# Variants of a minibinder against a DNA repair methyltransferase

A loop leucine, beside a strand edge and two helices, marked the site on the target, methylated-DNA--[protein]-cysteine S-methyltransferase from Pseudomonadota. All structures and binding outcomes here were computed, and none was measured.

Target: MGTAIFDTALGVFGLGWTDRGLCRVLLPGDAPEIMAERLGRNGARLGSPTREIAALMDRIEDYAEGERVDFSGVTLDLRGAPEFHRRAYDLLLSVPWGETRTYGDLARQLGDVNLSRAVGQAMGANPMPLVIPCHRVLASDGKPGGFSAPGGAASKVKMLALEGVSVGTPAGQMTFGF

Starting binder, 74 residues: MEFRTKTVTVDGRRFTFAAPKSDADLDVVAWIIVDVEDPDGRRFQGVVARDELPGLSLRMSDDELRARIRAILA

The binder's fourth strand ran along target T3 to I5, while its third lay against the target helix bearing E33 and A36. Each mutant was built on and compared with the best design so far, the incumbent.

## 1. F44Y/A49S

On binder strand 4, F44 touched target A4, P49 and M57, while A49 had no lasting partner. The modelled interaction weakened. Y44 kept those neighbours and S49 found none. A hydroxyl may suit this nonpolar patch poorly, though the changes were not separated.

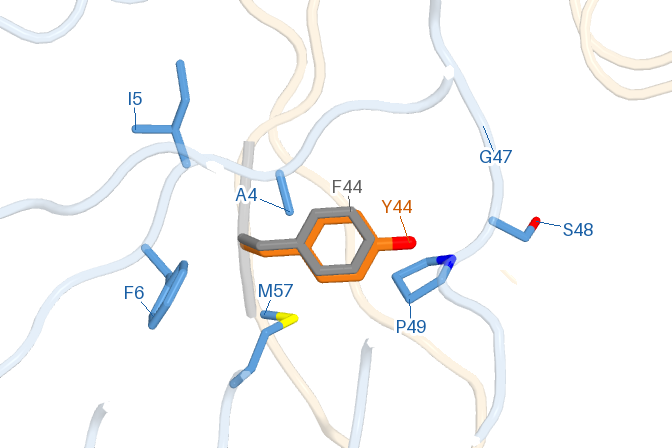
F44Y near target A4, P49 and M57, with the old side chain gray, the new orange and target residues blue. In every panel, a dashed line is a polar contact in that particular model; the text follows the consensus of the predictions, so the two can differ.

## 2. Q45R/L73K

Binder Q45, on strand 4, paired backbones with target I5, and the binder's helical L73 touched target L46. This mutant had a weaker modelled interaction. It could not be placed reliably, leaving the cause unclear; charge beside a leucine was one possibility.

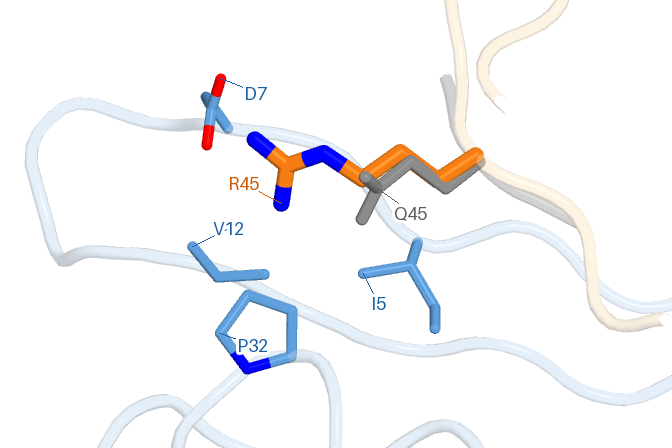
Q45R with target I5, D7, V12 and P32.

## 3. I33H/G46A

Binder I33, on strand 3, rested against target E33 and A36, and G46, on strand 4, grazed target T3. The modelled interaction became much weaker. No dependable pose emerged, so neither change could be singled out.

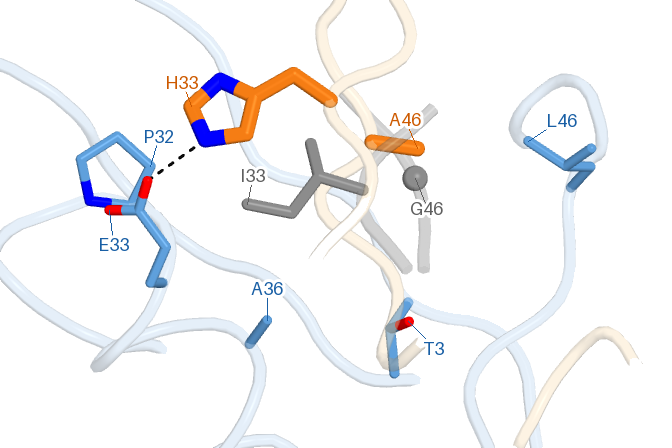
I33H/G46A with target T3, E33 and A36.

## 4. R13H/R43L

Neither binder arginine, on strands 2 and 4, touched the target consistently. The modelled interaction weakened sharply. The pose became uncertain, and the contacts offered no explanation.

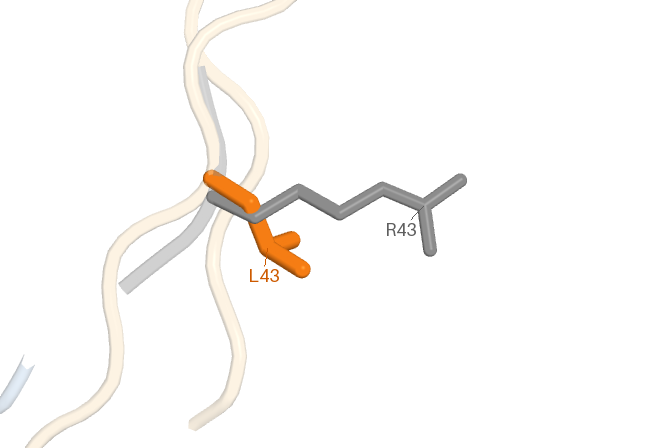
R43L laid onto the earlier design's pose, with no target residue close enough to draw.

## 5. W31V/V47I

Binder W31, on strand 3, covered target E37, G40 and R41. On strand 4, V47 touched target T3 and A36, its backbone hydrogen-bonding to T3. The pair weakened the modelled interaction. V31 reached only target A36, while I47 added target L39 and traded the T3 bond for a backbone bond with target L46. Lost helix coverage or altered strand pairing could have mattered.

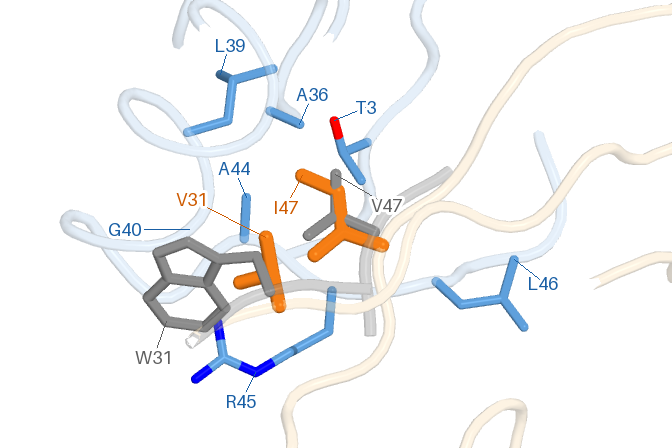
W31V/V47I with target T3, A36, L39 and L46.

## 6. G46Q

Binder G46, lacking a side chain, only brushed target T3. The modelled interaction grew much stronger, and this mutant became the incumbent. Q46 hydrogen-bonded to the backbones of target T3 and G47, its amide probably bridging strand and loop. Binder V47, V48 and L53 also gained contacts with target L39, R45 and L46, respectively.

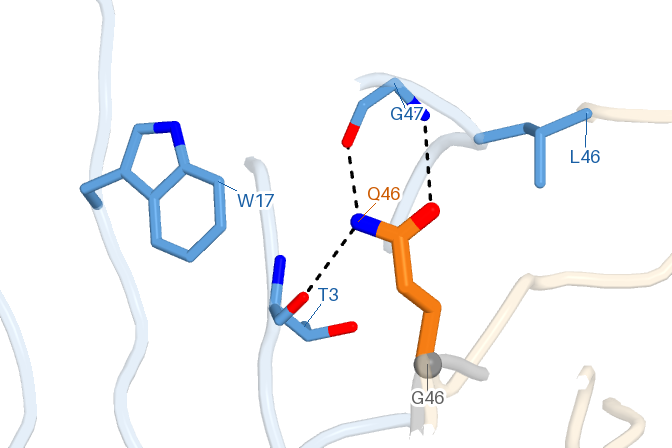
G46Q with target T3, W17, L46 and G47.

## 7. V47T

Binder V47 now sat among target T3, I5, A36 and L39. Threonine gave a weaker modelled interaction. It kept the T3 bond and added one to the target A36 backbone, but left I5 and L39. The extra bond apparently did not repay the lost nonpolar packing.

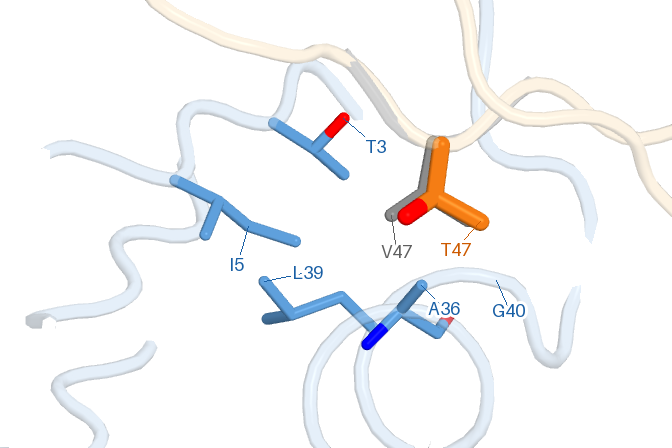
V47T with target T3, I5, A36 and L39.

## 8. Q45S

Binder Q45 held target I5 through its backbone. With serine, the modelled interaction was far weaker. That bond survived, but binder R13, F15 and V48 lost their respective contacts with target S48, L46 and R45, while others formed. The local contacts did not explain the drop.

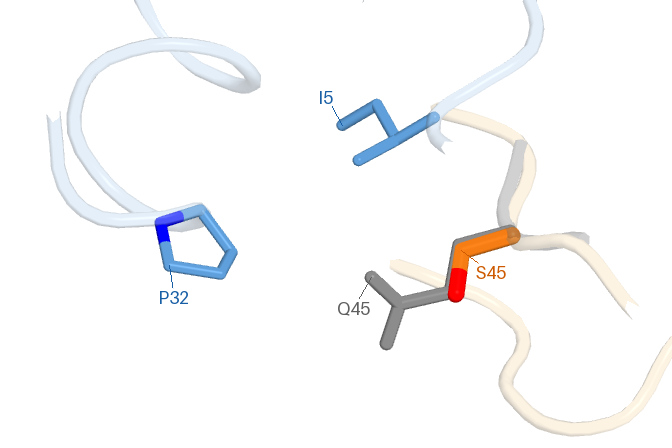
Q45S with target I5 and P32.

## 9. V48I/E52D

Binder V48, on strand 4, touched target R45 and L46, and the binder's loop residue E52 met target A44 and R45. A large weakening of the modelled interaction followed. I48 retained only L46, and D52 scarcely reached the target loop. Added bulk, a shorter acid or both may have spoiled the fit.

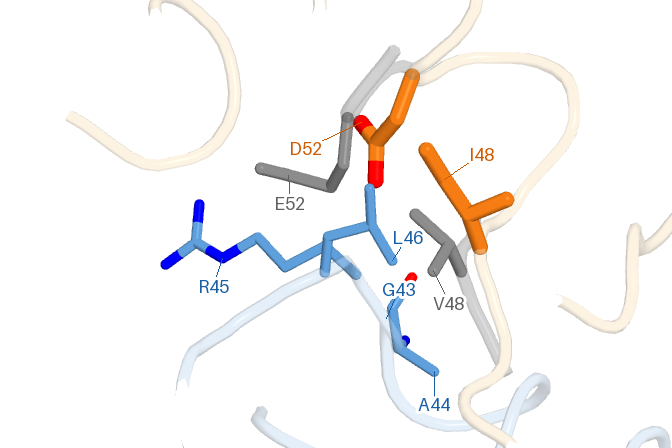
V48I/E52D with target A44, R45 and L46.

## 10. D38R/R42A

Binder D38, on strand 3, had no regular partner. R42, on strand 4, formed a salt bridge with target D58 and bonded to the target A54 backbone. The modelled interaction got much weaker. A42 lost both links, and the pose shifted as R38 paired with target D58 and E61. Binder D40 ended up near target D58, where repulsion may have offset the new bridges.

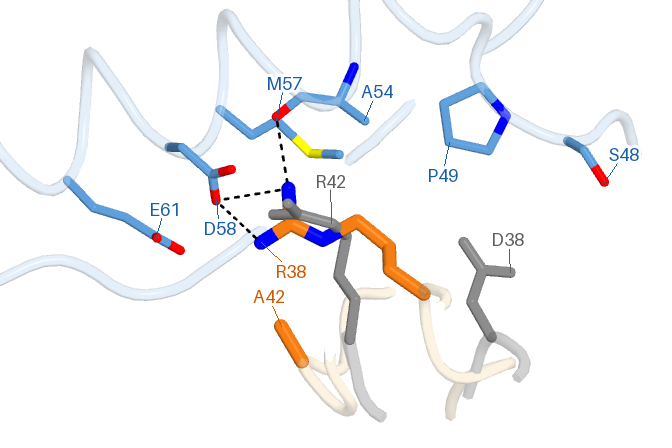
D38R/R42A with target A54, M57, D58 and E61.

## 11. Q45F

Binder Q45's contact was its backbone bond to target I5. Phenylalanine weakened the modelled interaction greatly. The bond remained and the ring added packing against I5, so glutamine's advantage was perhaps indirect.

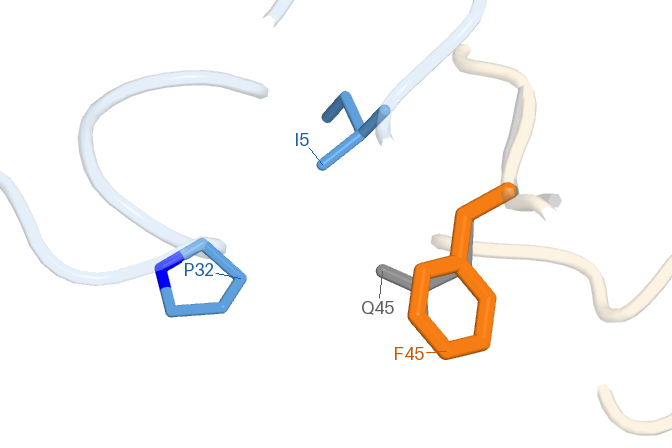
Q45F with target I5 and P32.

## 12. D38L/R42K

Binder D38 lacked a stable contact, while R42 engaged target A54 and D58. The modelled interaction was essentially unchanged, and the incumbent stayed. L38 skimmed target P49, and K42 kept the D58 salt bridge without A54, suggesting that the charge mattered most. The three contacts lost with Q45S vanished here too, making them an unlikely explanation for that result.

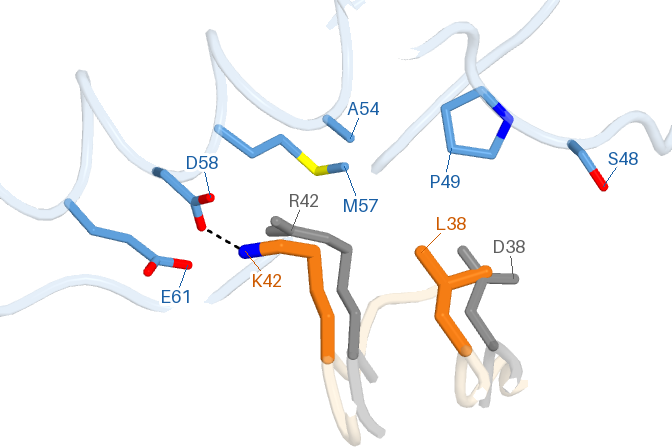
D38L/R42K with target P49, A54 and D58.

## 13. F44H/L73G

Binder F44 lay against target A4, P49 and M57, and L73 against target L46. The modelled interaction came out much weaker. H44 kept its neighbours, but G73 left L46 and binder Q46 lost its bond to target T3. A more polar ring or a helix loosened by glycine could have contributed.

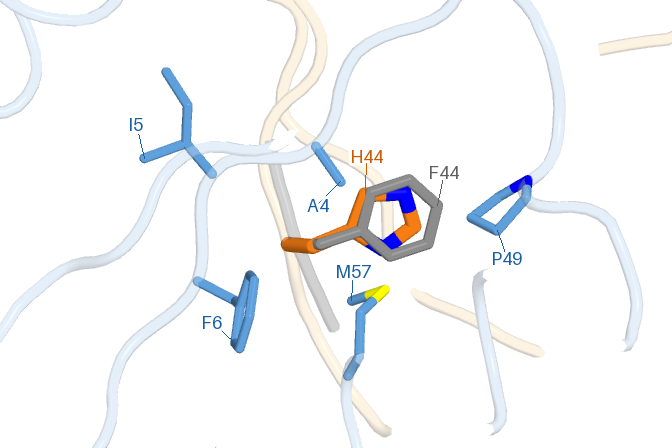
F44H with target A4, P49 and M57.

## 14. Q46M

Binder Q46 bonded to the backbones of target T3 and G47. Methionine left the modelled interaction far weaker. It touched target L46 and G47 but made neither bond, implying that glutamine's amide counted for more than its size.

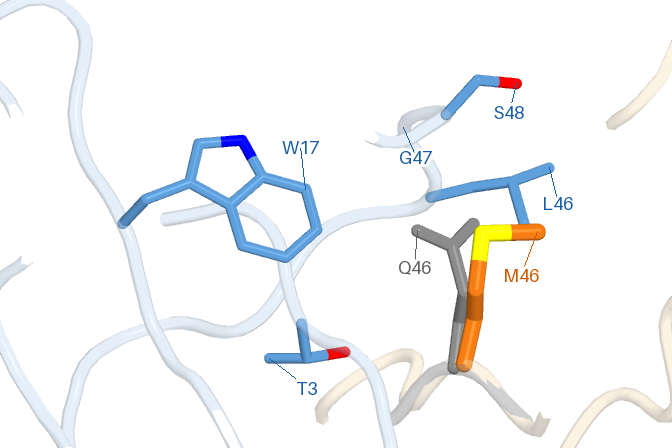
Q46M with target T3, L46 and G47.

## 15. F44D

Binder F44 covered the patch of target A4, P49 and M57. The modelled interaction weakened steeply. No trustworthy pose was found, plausibly because burying a short, charged side chain there is costly.

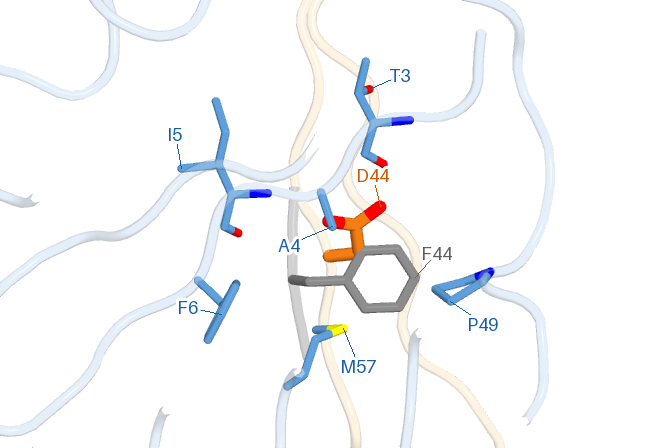
F44D laid onto the earlier design's pose, near target A4, P49 and M57.

## 16. F44R

Arginine replaced the same binder ring beside target A4, P49 and M57. The result was a much weaker modelled interaction. Placement was again unreliable, and the poor showing of both charges suggested a need for a hydrophobic residue.

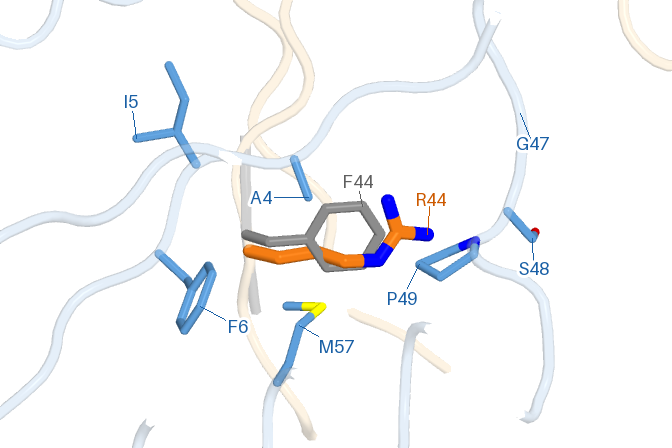
F44R with target A4, F6, P49 and M57.

## 17. F15Y/W31V

Binder F15, on strand 2, touched target L46, and W31 met target A36 and E37. The modelled interaction strengthened, and both changes joined G46Q in the incumbent. Y15 had no persistent contact and V31 kept A36, while binder F3 settled against target E33, I34 and E37. Removing the bulky indole may have let strand 1 approach. However, W31V had also appeared in the weaker mutant 5, so neither change could take sole credit.

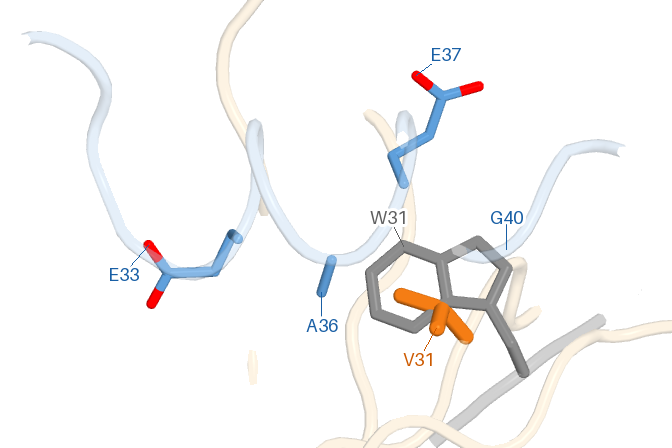
W31V with target E33, A36, E37 and G40.

## 18. R42Y/Q45N

Binder R42 contacted target A54, M57 and D58, and Q45 paired with target I5. The modelled interaction turned far weaker. Y42 replaced the D58 salt bridge with a hydrogen bond, N45 kept the backbone pairing, and binder V31 and I33 lost their helix contacts. Losing either the charge or the glutamine could have been responsible.

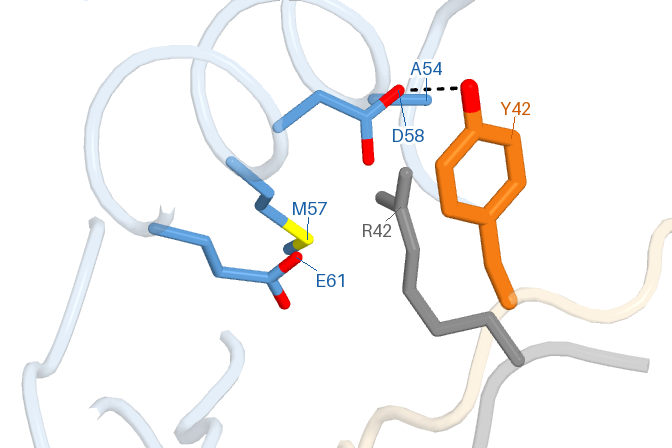
R42Y with target A54, M57 and D58.

## What the predictions favored

The best design was mutant 17, carrying F15Y/W31V/G46Q, with a confidently predicted interface and a much stronger modelled interaction than the start.

Final binder: MEFRTKTVTVDGRRYTFAAPKSDADLDVVAVIIVDVEDPDGRRFQQVVARDELPGLSLRMSDDELRARIRAILA

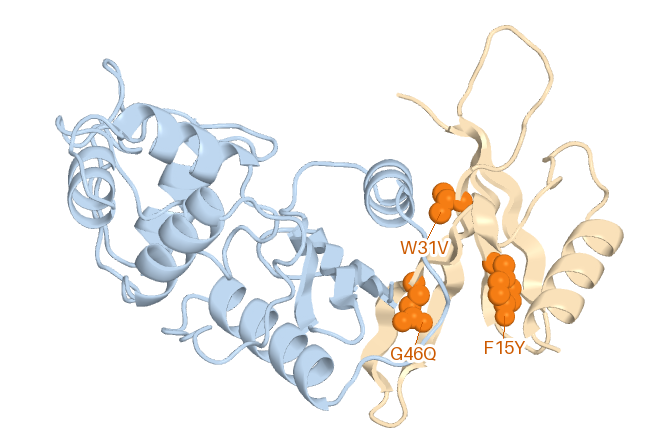
The final complex, target pale blue and binder pale orange, with side chains that differ from the start as orange spheres.

The predictions favored an interface carried by binder strand 4. It wanted glutamine at 46 to bond with the target T3 and G47 backbones, phenylalanine at 44 against target A4, F6, P49 and M57, and nonpolar valine at 47. Glutamine was preferred at 45, for unclear reasons. Paired changes suggested a positive charge at binder 42 for target D58, and keeping binder V48 and E52 beside target L46 and R45. Hydrophobic binder residues F3, V31 and I33 covered the neighbouring target helix.

The predictions disfavored charge at binder 44, a polar substitute at 47, and trading the hydrogen bonds at 46 for packing alone.